User: Here are the two chains. The target is Activator of photopigment and puc expression, from Hyphomicrobiales, and this sequence may be just one domain of it: MYRLFYMSTARRDLEKAEVNRMLAAAALKNSLMGITGAIGYDGERFAQILEGDKNDVTGLMETIRADNRHSGIVIIAEKTVERRIYEGWGMKHMDSLIFDDFESAMADA
The starting design is a 77-residue minibinder: SPEARELRREIREALARGTGDEEERQFRRSLAALSREASRLVGEAARAGDLARYRRNREWLIRPGRMRLRLYLESQQ

The predicted pose of the binder on its target:
Amino acid sequence: MYRLFYMSTARRDLEKAEVNRMLAAAALKNSLMGITGAIGYDGERFAQILEGDKNDVTGLMETIRADNRHSGIVIIAEKTVERRIYEGWGMKHMDSLIFDDFESAMADA
Amino acid sequence: SPEARELRREIREALARGTGDEEERQFRRSLAALSREASRLVGEAARAGDLARYRRNREWLIRPGRMRLRLYLESQQ
């Protein structure tokens, strides 16, 4: 099992309703790919954790890098893990960037 | 800023104790990417004349940088 945390800068003209529709669609697609995770958006930045098979997560990251709704992707941390912490969530949506939550997730073995 | 300088000092000390293993290589890559993006964000705000964004972007890397440093230090124990 692989867990990856990245941050990016949202395009400045994204509306919150557009972001919400994007996240709903991504949650469905991630579930079908066996990928779980969480994402936060504060109006300026995205922060996301992805969990799944390493090849699947790596492939999804290529798609994410190509998405023009954000830029400046930085992989903050990545690790091999024993189990998911977002089981049942194709993408858990968080209303803000609460770094303590992401830090705790990446510290979890 | 004092916080950024302190973080850089802590990173230098941690890397001075490193052995050049794969965990250190990943850590160095993440730091380089964080630094590059921080520079880009500061430059964008400066060109736009957006002082509030400039000030926010100068501090952008501190929290993710500290998080990444803690994860690296844990991997070395």
How does it sit?

Advisor: Everything here is computed, the poses and the binding effects alike; nothing has been measured. In the model, the binder's helices 2 and 3 lie on the target. On helix 2, L34 packs on V74 and I76, E37 on G72 and V74, and L41 on T9. On helix 3, W60 covers R45, P64 rests on M7, I76 and F99, and M67 reaches F5, F102, E103 and M106. Charged pairs surround this greasy centre: the binder's R56 with the target's E44, R63 with D100, and R70 with E103.

User: The first variant combines R63V, M67H and R68L. R63 packs on F99 and pairs with D100, M67 sits in its greasy pocket, and R68 H-bonds to the backbone of I76. What happens?

Advisor: The predicted effect is strongly negative, and the starting design stays the working design. The model no longer settles on a reliable docked arrangement, so there are no new contacts to read. V63 cannot pair with D100 and H67 is more polar than methionine, which may both hurt, but the edits can't be separated.

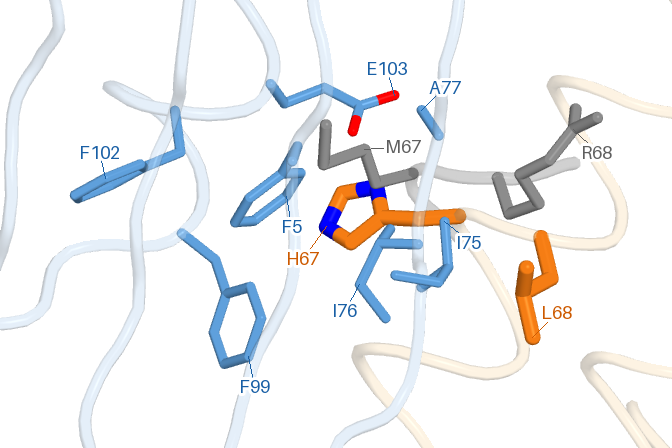
Close-up of M67H and R68L near F5, I75, I76, A77, F99, F102 and E103, with old side chains gray, new ones orange and target residues blue. Only one of the repeated predictions is pictured each time, with dashes for its possible hydrogen bonds; the description keeps to bonds found in a majority of the models.

User: Next come N57E, R70E and E74Y. N57 H-bonds to R45, R70 pairs with E103, and E74 only grazes A107. How does that set do?

Advisor: Much worse than the working design, which is kept. Again no trustworthy pose emerges. One likely problem is R70E, which would set an acid against the acidic E103, though the set doesn't prove it.

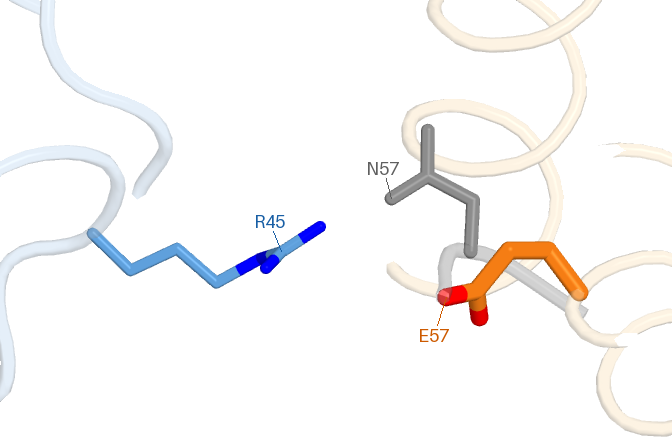
Close-up of N57E beside R45, with the variant laid onto the earlier design's pose.

User: V42L alone? V42 is on helix 2 and has no steady contact with the target.

Advisor: Here the modelled interface improves, and V42L is carried forward. L42 doesn't touch the target steadily either. Elsewhere, L34 now packs on M7 and the binder's E44 forms a salt bridge with the target's R12, while L41 loses T9. These shifts accompany the gain, but the contacts don't show how one extra carbon causes it.

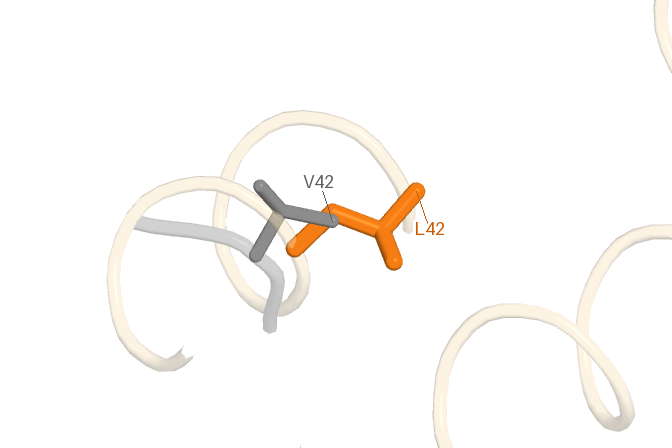
Close-up of V42L, with the old binder laid onto the new pose and no target residue close enough to be drawn.

User: Now R53I, R56K and P64L on the working design. R53 pairs with the target's E44, R56 pairs with D42, and P64 packs on M7, I76 and F99.

Advisor: The predicted effect is negative, and none of the three is kept. The pose shifts. I53 only brushes E44, K56 pairs with E44 instead of D42, and L64 keeps M7 and I76 but loses F99. An uncharged isoleucine can't replace R53's salt bridge, which may be part of the cost.

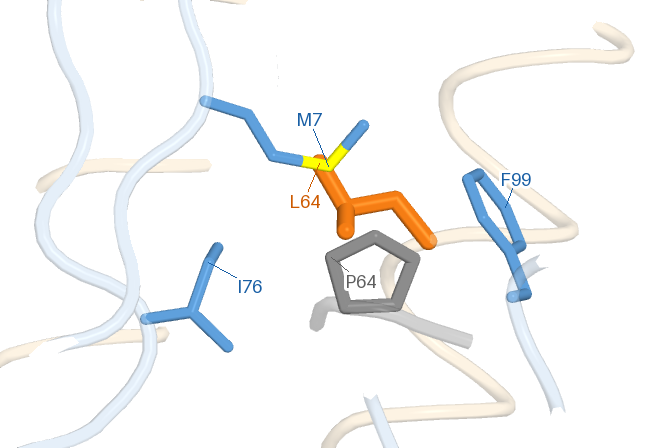
Close-up of P64L near M7, I76 and F99.

User: What about E37T, E44T and R53I? E37 H-bonds to T9 and packs on G72, the binder's E44 pairs with the target's R12, and R53 pairs with the target's E44.

Advisor: That variant falls far behind, and the working design stands. The model finds no dependable pose. Two salt bridges lose their charged partner at once, a plausible cause, but the edits' shares are unknown.

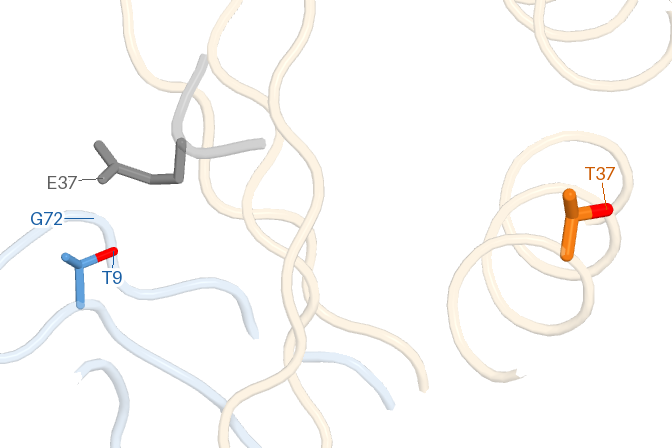
Close-up of E37T near T9 and G72, with the variant laid onto the earlier design's pose.

User: Try R68I by itself. In the working design R68 packs on I76.

Advisor: Little changes: the predicted effect is roughly neutral, so the edit isn't carried forward. I68 still packs on I76, which suits a greasy side chain. S30 gains an H-bond to the backbone of I75 and R40 one to S71, while L34 loses M7 and R53 loses its packing on E44. Gains and losses may simply offset each other.

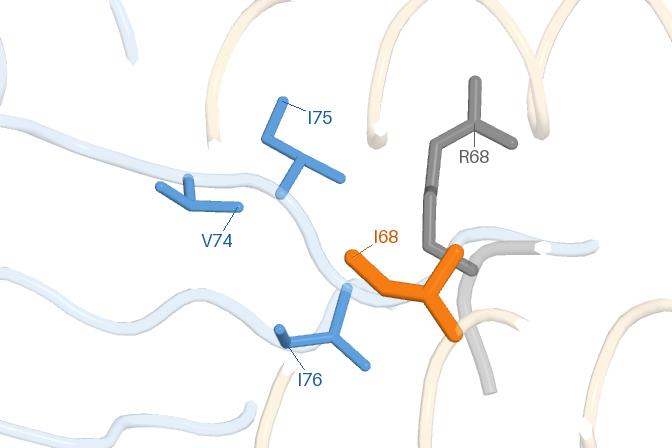
Close-up of R68I near V74, I75 and I76.

User: And E44R? That replaces the binder's acid, which pairs with the target's R12, with a base.

Advisor: The predicted effect is positive, and E44R joins the working design. That is surprising on charge alone, since R44 now sits close to R12 with like charge, though it also packs on it. M67 regains contact with E103, and R40 and R53 no longer crowd R12. These changes may help, but the contacts don't fully explain the gain.

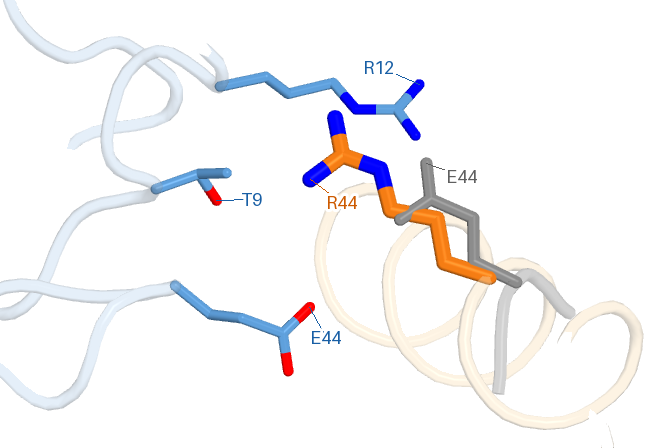
Close-up of E44R near T9 and the target's R12 and E44.

User: The next variant has E37D, L41F and R63K. E37 holds T9 and G72, L41 packs on the target's E44, and R63 packs on F99 and pairs with D100 and E103.

Advisor: The modelled interface deteriorates badly, so all three are dropped. D37 keeps T9 but loses G72, F41 adds T9, and K63 keeps F99 and D100 but loses E103. W60 also loses F102. Shorter D37 may reach less far, but no single edit can be blamed.

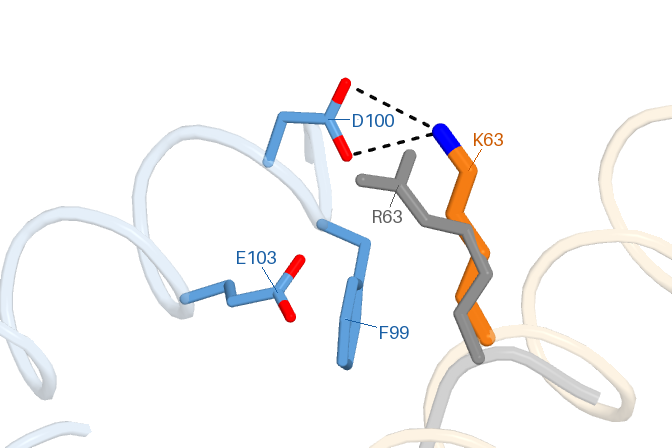
Close-up of R63K near F99, D100 and E103.

User: L71F next. L71 packs on A77, near the end of helix 3.

Advisor: This one is predicted to be worse, and L71 stays. Locally it looks fine: F71 keeps A77 and adds M106. Farther away, R56 loses its salt bridge with D42 and W60 loses F102. Perhaps the bulkier ring gains its contact at the expense of others.

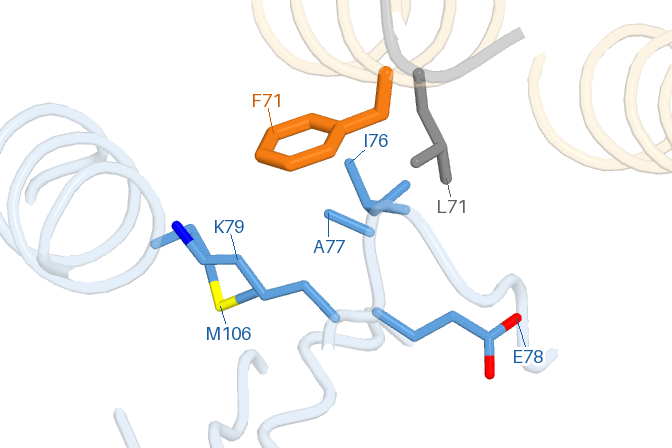
Close-up of L71F near I76, A77, E78, K79 and M106.

User: How about L41V, a smaller greasy residue where L41 packs on the target's E44?

Advisor: A large predicted loss; the working design keeps L41. V41 only grazes T9 and R45 and no longer packs on E44. The likely reason is size: valine is shorter and covers less.

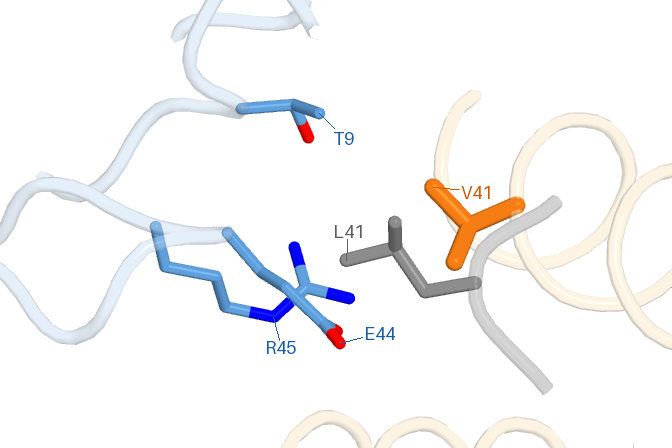
Close-up of L41V near T9, E44 and R45.

User: N57D changes an amide to an acid. N57 H-bonds to both E44 and R45 of the target.

Advisor: The predicted effect is strongly negative, and the edit is rejected. D57 does gain a salt bridge with R45, but it loses the H-bond to E44, and R56 loses D42. An acid beside the acidic E44 is probably unwelcome, where a neutral amide can serve both neighbours.

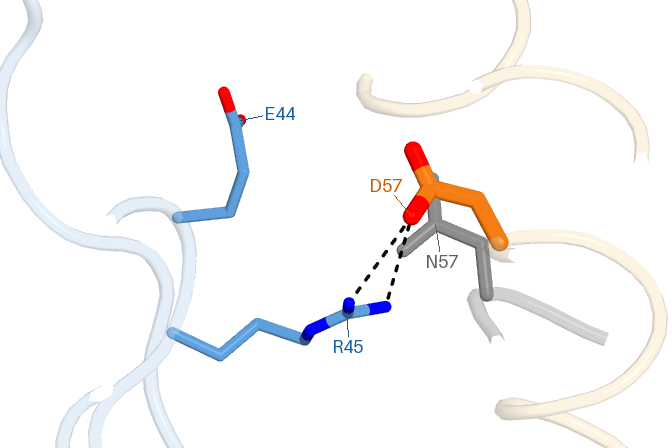
Close-up of N57D near E44 and R45.

User: Then M67R. M67 packs on F5, I76, F99, E103 and M106.

Advisor: Far worse, so M67 remains. R67 makes a salt bridge with E103, but the packing on the four greasy residues is gone. A charged side chain fits poorly in such a pocket, and one salt bridge apparently doesn't repay the loss.

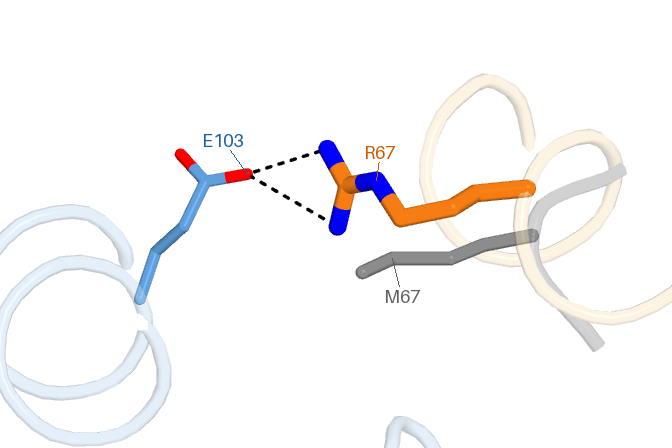
Close-up of M67R near E103, with the old binder laid onto the new pose.

User: E59D? E59 only skims F99.

Advisor: No real difference is predicted, and E59 is kept. D59 has no steady target contact, and M67 loses E103. With so little contact to begin with, this position probably matters little.

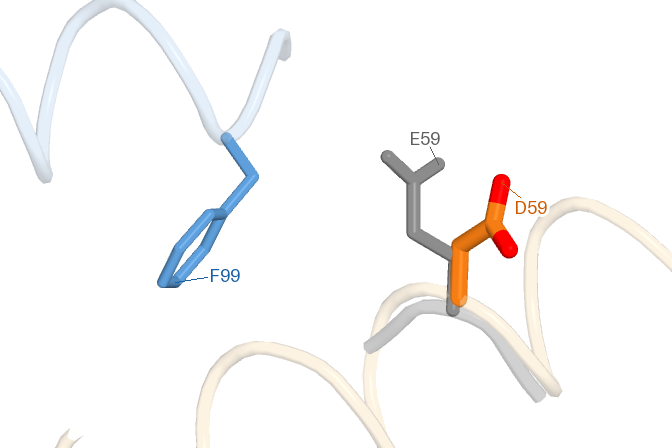
Close-up of E59D near F99.

User: Back to position 57 with N57Q, which keeps the amide but lengthens the side chain. N57 still bonds to E44 and R45.

Advisor: The modelled interface again deteriorates sharply, and N57 stays. Q57 keeps E44 but loses R45; R56 also loses D42, and W60 loses A47. Since the chemistry is the same, the extra length is the likely fault.

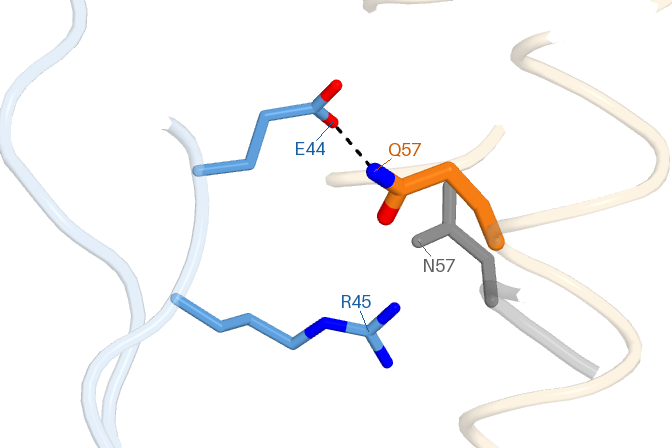
Close-up of N57Q near E44 and R45.

User: Now E23P, R44E and R53A. E23 has no steady target contact, R44 packs on R12 despite the like charge, and R53 pairs with the target's E44.

Advisor: The set is predicted to be far worse and is discarded, with no reliable pose. A53 can't form the salt bridge, and proline tends to disturb helices. Either could contribute, but the set doesn't say which.

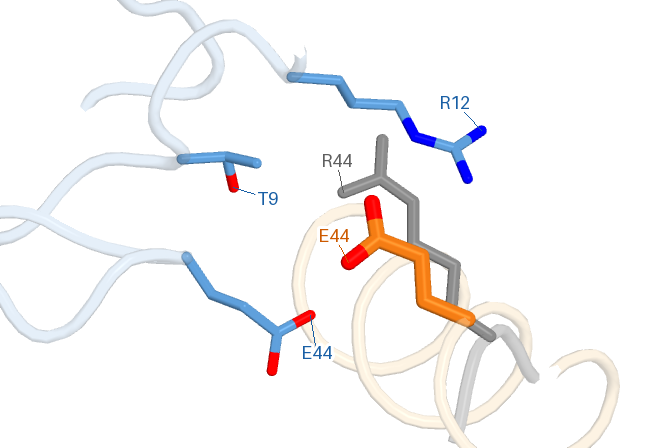
Close-up of R44E near T9 and the target's R12 and E44, with the variant laid onto the earlier design's pose.

User: E37W, then: a large aromatic where E37 H-bonds to T9 and packs on G72.

Advisor: Strongly negative, and E37 is retained. The model can't place this variant with any confidence. Tryptophan is much bulkier and lacks the acid's charge, so it probably suits neither neighbour.

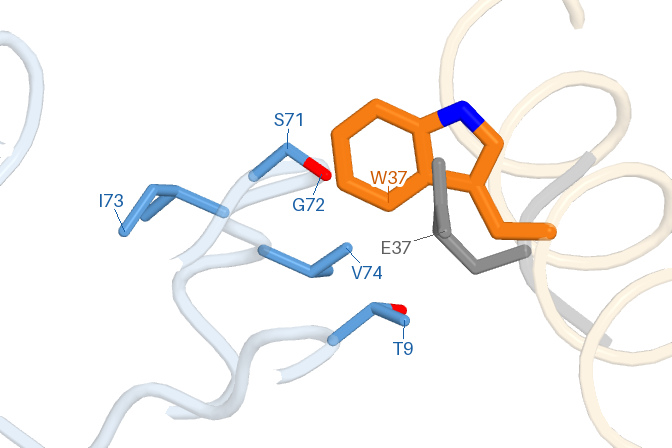
Close-up of E37W near T9, S71, G72, I73 and V74, with the variant laid onto the earlier design's pose.

User: And E59Q, which removes the charge from the side chain that skims F99?

Advisor: The prediction hardly moves, so the working design is unchanged. Q59 has no steady target contact; W60 gains I98 while L34 loses V74. Charge seems to count for little here.

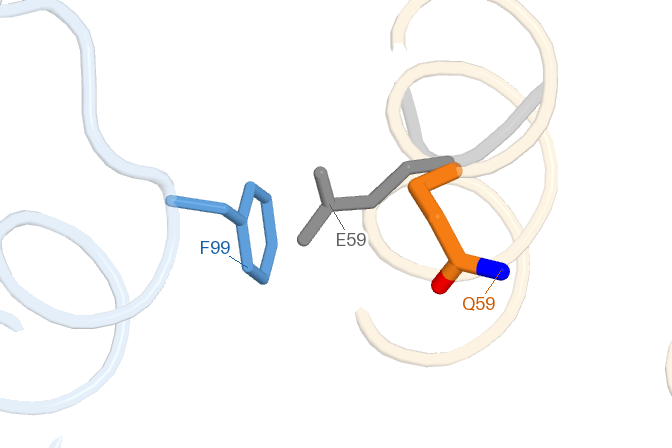
Close-up of E59Q near F99.

User: Finally for this round, Q26R, R68I and L71F together. Q26 has no steady contact, R68 packs on I76, and L71 packs on A77.

Advisor: The modelled interface improves, and all three edits are carried forward. R26 grazes E78, I68 stays on I76, and F71 packs on A77, K79 and M106. S30 now H-bonds to the backbone of I75, A33 packs on V74, and R40 H-bonds to S71. Alone, R68I was neutral and L71F harmful, so the benefit seems to depend on the combination; Q26R was never tested alone.

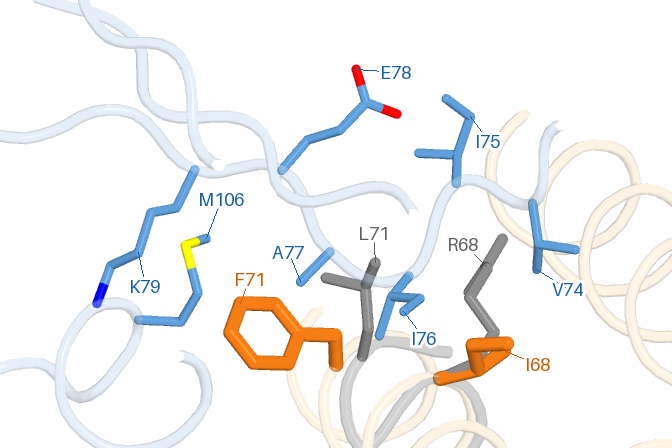
Close-up of L71F and R68I near V74, I75, I76, A77, E78, K79 and M106.

User: So which design comes out best, and how does it compare with the start?

Advisor: It is the working design as it now stands, with Q26R, V42L, E44R, R68I and L71F. It is predicted to be far better than the start, with a confidently modelled interface: SPEARELRREIREALARGTGDEEERRFRRSLAALSREASRLLGRAARAGDLARYRRNREWLIRPGRMILRFYLESQQ

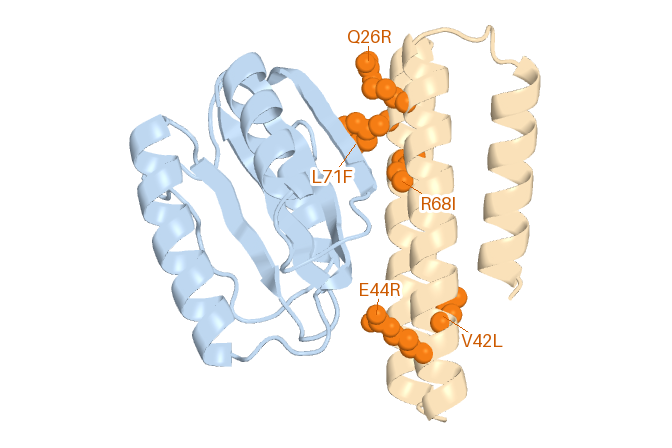
The whole final complex, with the target pale blue, the binder pale orange and the side chains that differ from the start shown as orange spheres.

User: What does this target want from a binder?

Advisor: The predictions favor a greasy core on helix 3. Position 67 wants an uncharged, flexible side chain like methionine among F5, I76, F99 and M106; arginine fails there. W60 and P64 extend this core across M7 and F99, though W60 was never varied and P64 only within a set.

Around the core, the fit is exacting. Position 57 wants asparagine, neither charged nor longer, between E44 and R45. Position 41 wants leucine rather than the smaller valine. Position 37 favors glutamate by T9 and G72, and tryptophan is one to avoid.

Basic residues suit the acidic spots: R53 and R56 face E44 and D42, while R63 and R70 face D100 and E103. Replacing them only ever came within losing sets, so their individual worth is likely but unproven. Arginine at 44 is favored despite R12 nearby, a reminder that simple charge matching can mislead.

Position 59 tolerates change. Isoleucine at 68 and phenylalanine at 71 are best treated as partners, alongside R26, because the phenylalanine alone is predicted to hurt. And V42L shows that an edit with no steady target contact can still matter.